Researcher: How does a nanobody grip a surface where greasy leucines lie among charged arginines, beside strands with polar backbone to satisfy? That is the problem at this site on a polyhydroxyalkanoic acid system protein from Pseudomonadota.

The target sequence is: MSIEQTTINLGDEYDNALRDALRAVLLNNKAMGVDTSWGIGGSQEIAMSKVRLGDGLITIESETYIGLTISGPKQIVEKLAEEVRKELNPSSD

The starting nanobody is: QLQLVESGGGLVQAGGSMRLSCAASRNIEDMYLGWHRQAPGKQRELVAKIYLGTTYYADSVKGRFTISRDNTKNTVYLQMNSLKVEDTAVYYCAAFDPSDFTPYWGQGTQVTVSS

Predicted complex (target, then binder):
Amino acid sequence: MSIEQTTINLGDEYDNALRDALRAVLLNNKAMGVDTSWGIGGSQEIAMSKVRLGDGLITIESETYIGLTISGPKQIVEKLAEEVRKELNPSSD
Amino acid sequence: QLQLVESGGGLVQAGGSMRLSCAASRNIEDMYLGWHRQAPGKQRELVAKIYLGTTYYADSVKGRFTISRDNTKNTVYLQMNSLKVEDTAVYYCAAFDPSDFTPYWGQGTQVTVSS
């Protein structure tokens, strides 16, 4: 059974409110850390984190000029992105 | 990898005090650190977090709980005062390295507040 994958850009990679919201959402979903890695090339920095939410593996990337992105199974990634938006703006829904 | 081990939980009477400890297997100075709790039948919720000198507390514990850390012992603490029955939960230590989004969790420690 193949599971559709997607990537969502959540916003700027050094937006502290956004980063805190993502951390809260990951903890609320009981995410388990799997791996991290770093890359530096010229003026670009890339940090990657892999976390497990149930059966799904989610990749989180913080990349200069690209932003803060989450990738993985579409259903899970879309749920996380919605929860991040709610975390940032709890009264606007 | 980072290992987190909570201790200090147990049974306490309402109005009492308790201090939880979370020992880390490596230096925690530059980490986002926090305490979460999960009461029976409820979702896990943030209690307190600390990054460098900045702290945050959930409204339900503000004024009663204090998060702190001792970087020389790689330990984060939660001082809980004026405990209420509603504070009964499993308390989990959590950490993030500021450079990534890999969460680390402890195993949890039970706090039971009796009336």
């Amino acid at each position: 059974m193949s599971i559709e994958q997607t990537t969502i850009n959540l916003g700027d990679e050094y937006d502290n409110a956004l980063r805190d919201a993502l951390r809260a959402v990951l903890l609320n979903n009981k995410a388990m850390g799997v791996d991290t890695s770093w890359g530096i090339g010229g003026s670009q920095e890339i940090a990657m984190s892999k976390v497990r939410l149930g059966d799904g593996l989610i990749t989180i990337e913080s990349e200069t000029y690209i932003g803060l992105t989450i990738s993985g199974p579409k259903q899970i990634v879309e749920k996380l992105a919605e929860e991040v938006r709610k975390e940032l703006n709890p009264s606007s829904d | 990898q980072l290992q987190l081990v909570e201790s200090g939980g147990g049974l306490v009477q309402a109005g009492g005090s308790m201090r939880l400890s979370c020992a880390a297997s490596r230096n925690i100075e530059d980490m986002y650190l926090g305490w979460h709790r999960q009461a029976p039948g409820k979702q896990r919720e943030l209690v307190a977090k600390i990054y460098l000198g900045t702290t945050y507390y959930a409204d339900s514990v503000k004024g009663r709980f204090t998060i702190s850390r001792d970087n020389t012992k790689n330990t984060v603490y939660l001082q809980m005062n004026s405990l209420k029955v509603e504070d009964t939960a499993v308390y989990y230590c959590a950490a993030f390295d500021p450079s990534d989004f890999t969460p680390y969790w402890g195993q949890g420690t039970q706090v039971t507040v009796s009336s």

Modeller: All structures and outcomes here are computed rather than measured, and may be mistaken. Numbering runs sequentially along each chain, without an antibody scheme. The binder's CDR3 loop lies across a target helix bearing Arg19, Arg23 and Leu27, and reaches the adjoining strands. Binder His36 and Trp105, in the framework, also touch that leucine, while binder Lys49 forms a salt bridge with target Asp20.

Researcher: In CDR3, Phe96 rests against target Arg23, Leu26 and Leu27. What does p.Phe96Tyr do?

Modeller: It gives a predicted loss against the start, with no reliable model of the complex. The added hydroxyl may lack a suitable partner beside the leucines.

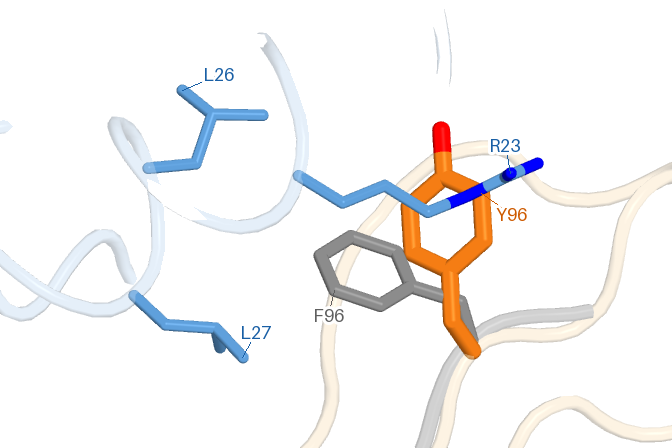
Binder change p.Phe96Tyr is shown with the old side chain gray, the new one orange, and target Arg23, Leu26 and Leu27 blue. Each close-up shows one of several predicted models, with close polar atoms joined by dashes; the text goes by what most predictions agree on, which may be fewer bonds.

Researcher: And p.Ala94Val/p.Phe101Arg? In CDR3, Ala94 touches target Leu27, while Phe101 nestles among target Arg19, Leu22, Arg23, Ile60 and Leu68, with a backbone hydrogen bond to target Ser49.

Modeller: The pair is inferior to the start by the score, and its placement is uncertain. A positive charge among leucines and arginines looks unfavorable, though this step cannot separate the changes.

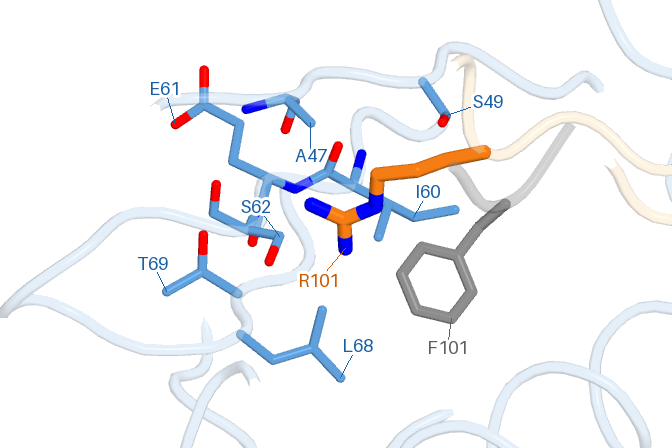
Binder p.Phe101Arg is overlaid on the earlier pose near target Ser49, Ile60 and Leu68.

Researcher: What about p.Tyr32Glu/p.Leu33Val/p.Thr54Arg? CDR1's Tyr32 leans on target Arg23; its neighbor Leu33 and CDR2's Thr54 make no lasting contact.

Modeller: Together they bring a predicted loss, without a trustworthy pose. Glutamate could in principle pair with arginine, but removing the aromatic ring may cost more, and the other changes could disturb the loops.

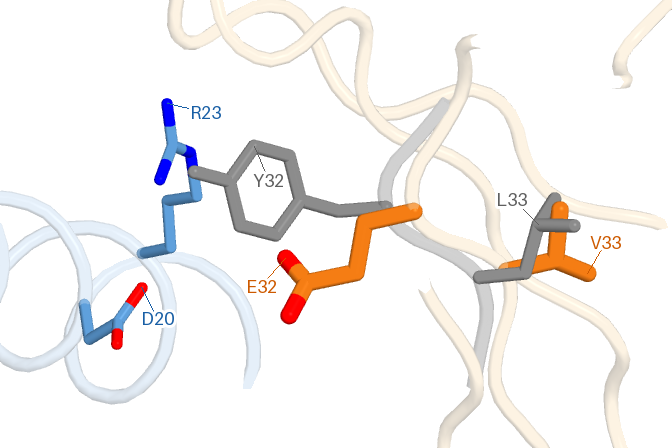
Binder p.Tyr32Glu/p.Leu33Val appears with target Asp20 and Arg23.

Researcher: Suppose p.Phe101Asn alone replaces the binder's ring beside target Leu22, Ile60 and Leu68.

Modeller: By the score, that is inferior to the start, and no clear arrangement emerges. Small, polar asparagine probably leaves this hydrophobic pocket poorly filled.

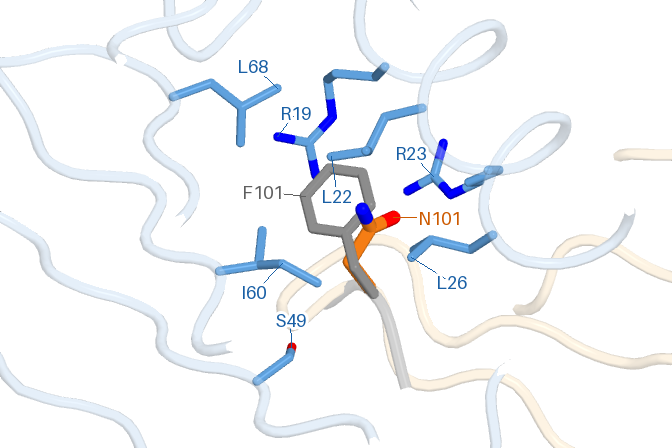
Binder p.Phe101Asn is laid onto the earlier pose among target Leu22, Ile60 and Leu68.

Researcher: With p.Tyr32Phe, the binder keeps the ring that meets target Arg23 and drops its hydroxyl. How does that compare?

Modeller: It is a predicted loss. The new contacts are uncertain, but since only the hydroxyl differs, that group seems to matter, perhaps by suiting the charged surroundings.

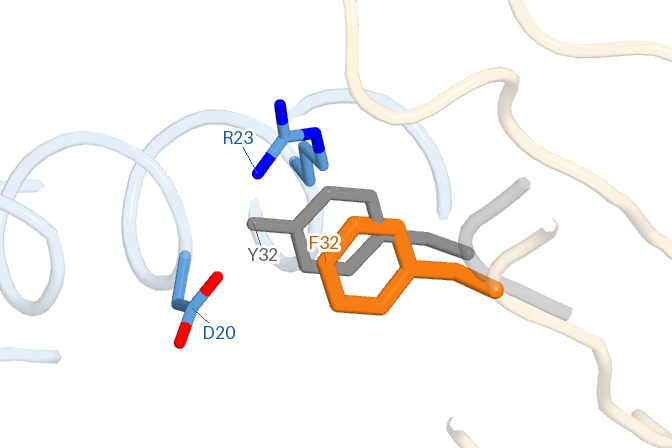
Binder p.Tyr32Phe is seen beside target Asp20 and Arg23.

Researcher: Take p.Tyr32Phe/p.Asp100Pro/p.Pro103Gly. Besides that tyrosine, it alters CDR3's Asp100, against target Thr36, and CDR3's Pro103, against target Ala31, Met32 and Val51.

Modeller: The start remains superior by the score, and this variant cannot be placed reliably. The tyrosine change is already unfavorable alone; adding one proline and exchanging another for flexible glycine may also reshape CDR3.

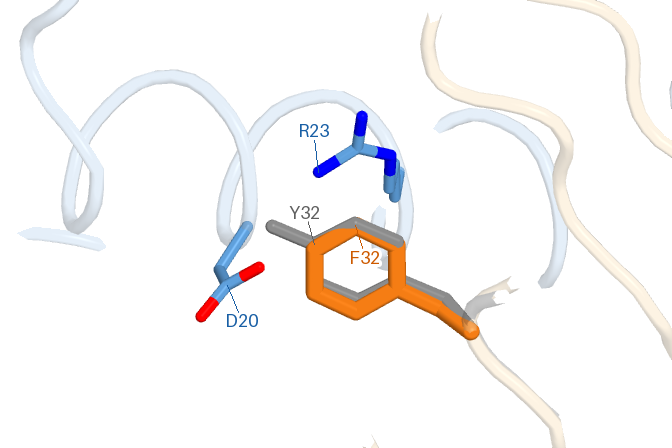
Binder p.Tyr32Phe is superimposed on the earlier pose by target Asp20 and Arg23.

Researcher: What if p.Tyr32Ser puts a short, hydroxyl-bearing side chain where the binder's ring meets target Arg23?

Modeller: A predicted loss follows, with no dependable complex. Serine has neither tyrosine's reach nor its flat face, so a hydroxyl alone appears insufficient.

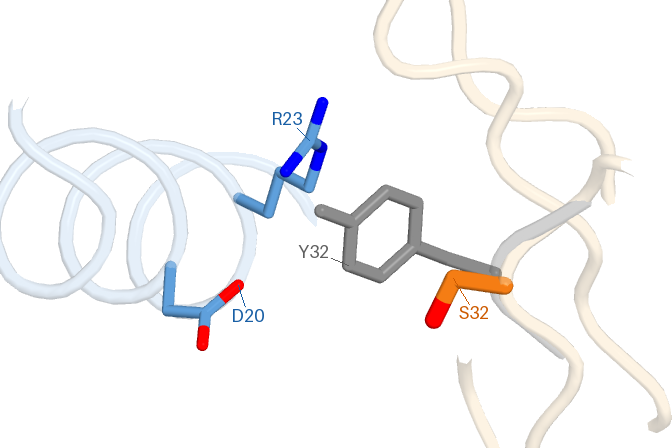
Binder p.Tyr32Ser is set on the earlier pose near target Asp20 and Arg23.

Researcher: How does p.Phe96Arg/p.Asp100Glu fare? The binder's old ring touches target Arg23, Leu26 and Leu27, and its aspartate touches target Thr36.

Modeller: It is inferior by the score, and its contacts are unresolved. The new arginine could repel target Arg23, although the longer acid may contribute too.

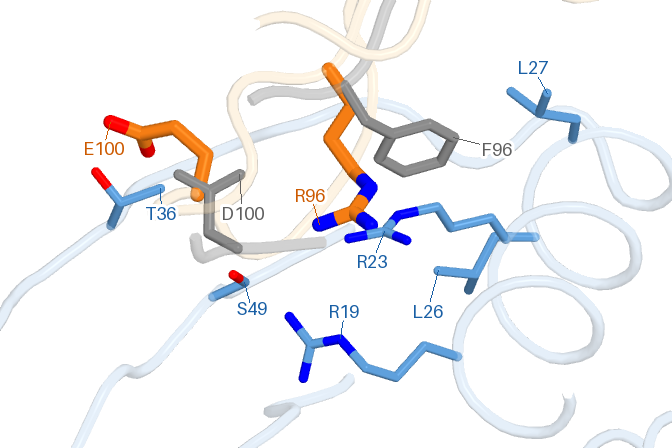
Binder p.Phe96Arg/p.Asp100Glu is overlaid on the earlier pose with target Arg23, Leu27 and Thr36.

Researcher: And p.Phe101Ile, in the pocket lined by target Leu22, Ile60 and Leu68?

Modeller: That change yields a predicted loss and no convincing pose. Isoleucine is hydrophobic but shorter and branched, which suggests that shape matters here as well as greasiness.

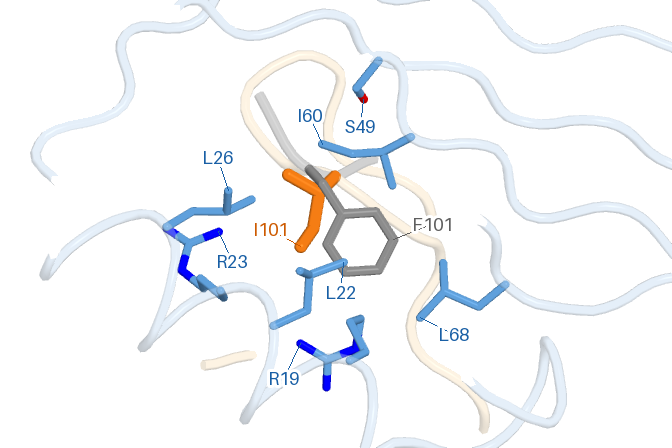
Binder p.Phe101Ile is drawn among target Leu22, Ile60 and Leu68.

Researcher: Consider p.Pro98Gln/p.Ser99Ile/p.Pro103Asn in CDR3. Binder Pro98 makes backbone hydrogen bonds to target Arg19 and Arg23, binder Ser99 grazes target Arg19 and Ala47, and binder Pro103 meets target Ala31, Met32 and Val51.

Modeller: This combination is inferior to the start by the score, with its binding geometry unclear. Removing both prolines may loosen the loop, but no single change can be blamed.

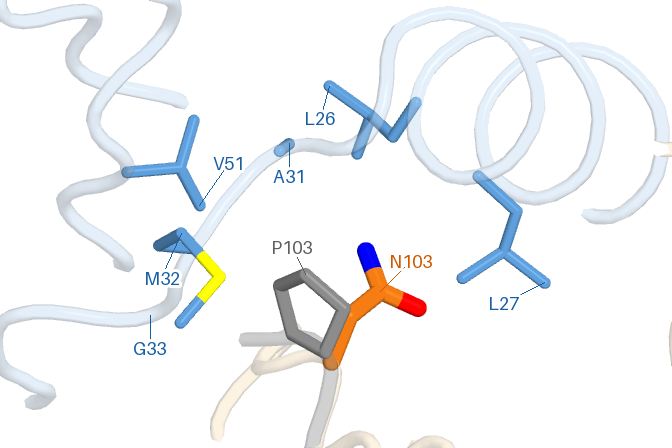
Binder p.Pro103Asn is placed on the earlier pose near target Ala31, Met32 and Val51.

Researcher: What happens when p.Phe101Tyr adds a hydroxyl to the binder's ring beside target Leu22 and Ile60?

Modeller: The result is a predicted loss against the start. Burying a hydroxyl may carry a cost in this version of the loop, though no firm pose supports that explanation.

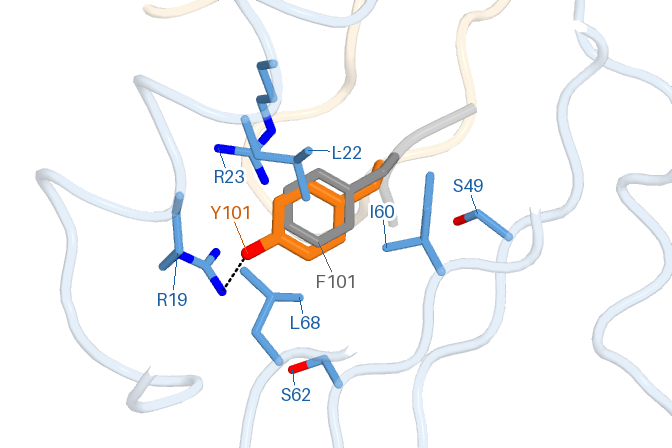
Binder p.Phe101Tyr appears with target Leu22, Ile60, Ser62 and Leu68.

Researcher: And p.Tyr32Trp/p.Asp100Gln, where the old binder residues touch target Arg23 and Thr36, respectively?

Modeller: It is inferior by the score, so the start is still the best design so far. The contacts cannot be trusted; either the bulkier ring or the missing negative charge could be responsible.

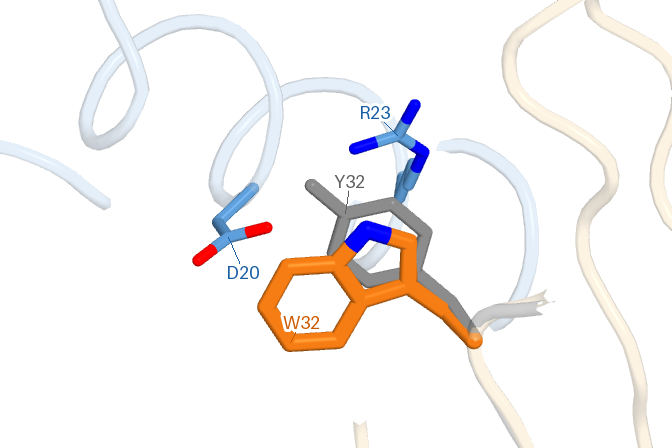
Binder p.Tyr32Trp is laid over the earlier pose beside target Asp20 and Arg23.

Researcher: CDR3's Asp97 only brushes target Arg23. What comes of p.Asp97Asn?

Modeller: A predicted gain, and the change is carried forward. Binder Asn97 likewise just brushes that arginine, so the contacts do not explain why the neutral amide does better.

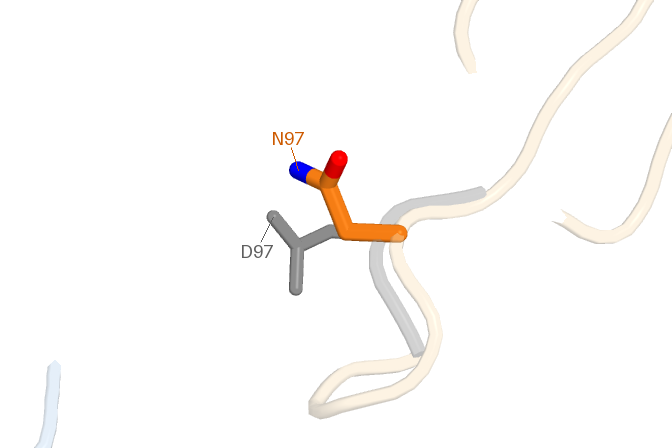
Binder p.Asp97Asn is shown with no target residue close enough to draw.

Researcher: On that background, p.Ala94Tyr enlarges the binder's small side chain against target Leu27. What follows?

Modeller: A large predicted loss relative to the best design so far, with no credible pose. A long, rigid ring probably exceeds the room available beside that leucine.

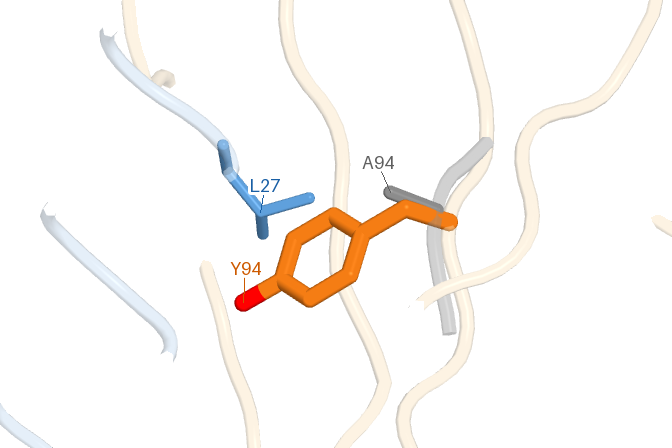
Binder p.Ala94Tyr is overlaid on the earlier pose next to target Leu27.

Researcher: How does p.Phe101Tyr behave with binder Asn97 present? The old ring still sits among target Arg19, Leu22, Arg23, Ile60 and Leu68.

Modeller: It is about level by the score, so phenylalanine stays. Tyrosine keeps those contacts and the backbone hydrogen bond to target Ser49, while binder Pro103 loses touch with target Met32. Tolerance of the hydroxyl apparently depends on the rest of the loop.

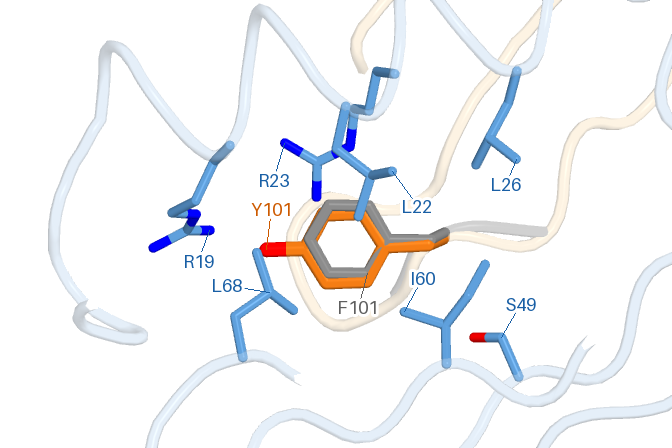
Binder p.Phe101Tyr is pictured among target Arg19, Leu22, Arg23 and Ile60.

Researcher: What of p.Tyr32Phe/p.Tyr51Trp? Binder Tyr32 lies against target Arg23, and CDR2's Tyr51 scarcely reaches target Asp20.

Modeller: By the score it is far inferior to the best design so far, and its placement is doubtful. The missing hydroxyl may hurt as before, while tryptophan's share is unknown.

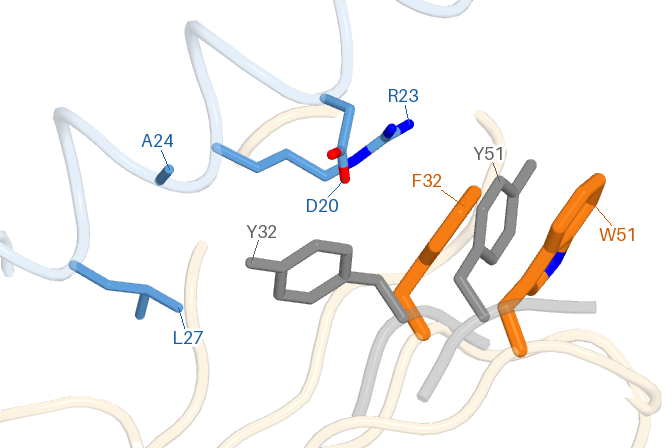
Binder p.Tyr32Phe/p.Tyr51Trp is shown with target Asp20, Arg23, Ala24 and Leu27.

Researcher: In p.Thr55Ile/p.Pro98Ser, CDR2's Thr55 has no stable target contact, while binder Pro98 makes backbone hydrogen bonds to target Arg19 and Arg23. How does this step turn out?

Modeller: It is superior by the score, and both changes join Asn97 in the binder. Its Ser98 keeps those bonds, and its Ile55 still has no steady partner. Binder Asn97 gains a backbone hydrogen bond to target Arg23, and binder Thr102 trades packing against target Thr36 for a hydrogen bond. Releasing proline's constraint may let CDR3 settle better, but neither change is isolated.

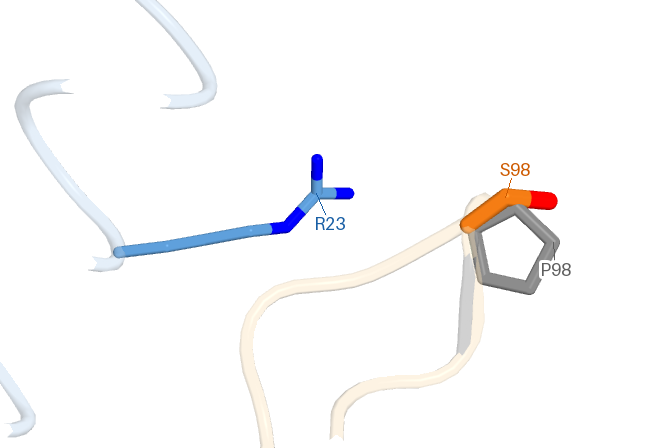
Binder p.Pro98Ser is drawn beside target Arg23.

Researcher: What about p.Ala94Leu/p.Phe96Asp/p.Thr102His? Binder Ala94 touches target Leu27, and binder Phe96 covers target Arg23, Leu26 and Leu27. Binder Thr102 meets target Gly33 and hydrogen-bonds to target Thr36 and Ser49.

Modeller: That brings a large predicted gain, and all three changes are kept. Binder Leu94 rests against target Leu27, binder Asp96 forms a salt bridge with target Arg23, and binder His102 lies along the target strand from Gly33 through Thr36.

The surrounding loop adjusts too. The backbone hydrogen bond to target Arg19 passes from binder Ser98 to Ser99. Binder Phe101 picks up target Leu26 and Ser49 while leaving Leu68, and binder Pro103 leaves target Met32. Plausibly, leucine supplies hydrophobic cover as aspartate takes up the charge, with histidine broadening the strand contact. The credit belongs to the combination.

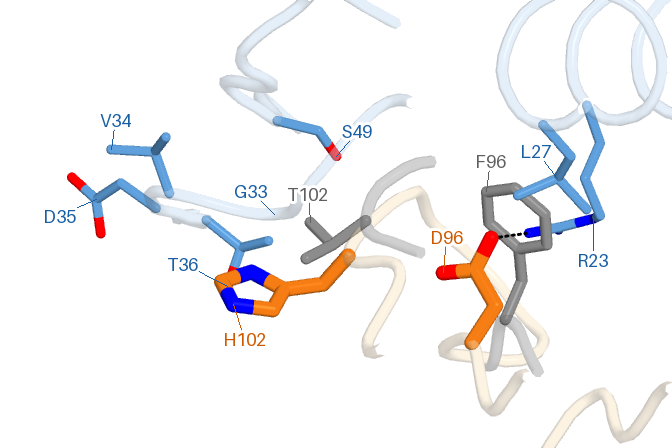
Binder p.Phe96Asp/p.Thr102His appears with target Arg23, Leu27 and Gly33 through Thr36.

Researcher: And p.Tyr32His/p.Asp96Asn/p.Ser98Trp? Binder Tyr32 now touches target Arg23 and Leu27. That arginine also takes the salt bridge from binder Asp96 and a backbone hydrogen bond with binder Ser98.

Modeller: This variant is far inferior by the score, so its changes are dropped. No reliable complex emerges. Asparagine cannot keep a salt bridge, and the other changes may further disturb the fit around the same arginine, but their effects cannot be separated.

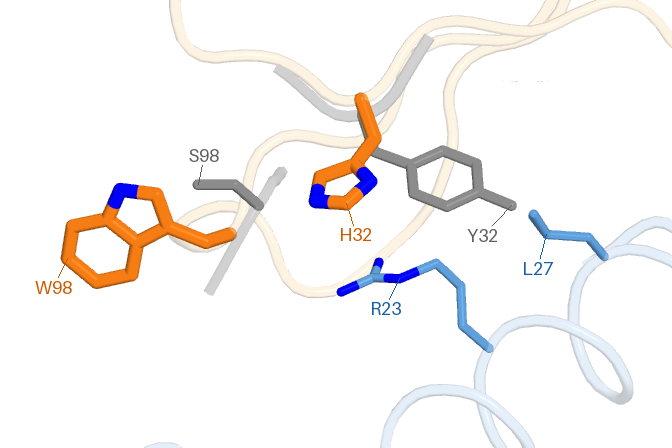
Binder p.Tyr32His/p.Ser98Trp is superimposed on the earlier pose near target Arg23 and Leu27.

Researcher: Which design ranks highest overall?

Modeller: The one carrying p.Thr55Ile/p.Ala94Leu/p.Phe96Asp/p.Asp97Asn/p.Pro98Ser/p.Thr102His. It shows a large predicted gain over the start, and its interface is modelled with confidence.

Its sequence is: QLQLVESGGGLVQAGGSMRLSCAASRNIEDMYLGWHRQAPGKQRELVAKIYLGTIYYADSVKGRFTISRDNTKNTVYLQMNSLKVEDTAVYYCLADNSSDFHPYWGQGTQVTVSS

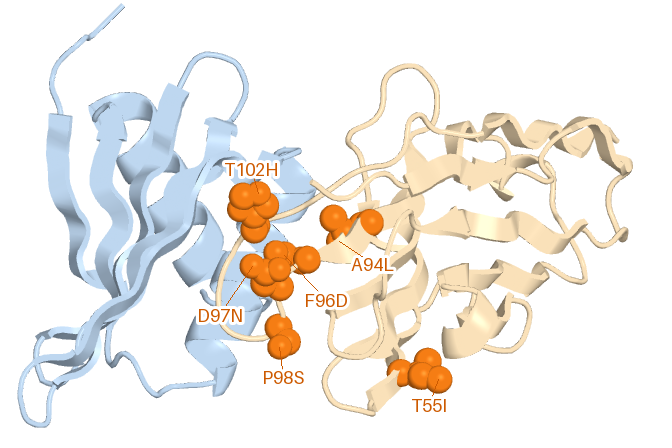
The whole final complex shows the target in pale blue and the binder in pale orange, with side chains that differ from the start as orange spheres.

Researcher: What does this target want from a binder?

Modeller: The predictions favor polar partners for its arginines and hydrophobic cover for its leucines. Target Arg23 takes a salt bridge from binder Asp96 and backbone hydrogen bonds from binder Asn97, Ser98 and Asp100, while binder Ser99 engages target Arg19. Target Leu27 is surrounded by the binder's Tyr32, His36, Leu94, Pro103 and Trp105. Along the strand, binder His102 supplies packing, and binder Pro103 bonds backbone to backbone with target Gly33.

In the binder, single changes support tyrosine at 32, asparagine over aspartate at 97, and an aromatic ring at 101, most consistently phenylalanine. Leucine at 94, aspartate at 96 and histidine at 102 are favored as a set, as are isoleucine at 55 and serine at 98. The predictions argue against replacing binder Tyr32, putting tyrosine at 94 or 96, or exchanging the ring at 101 for a small polar or branched side chain.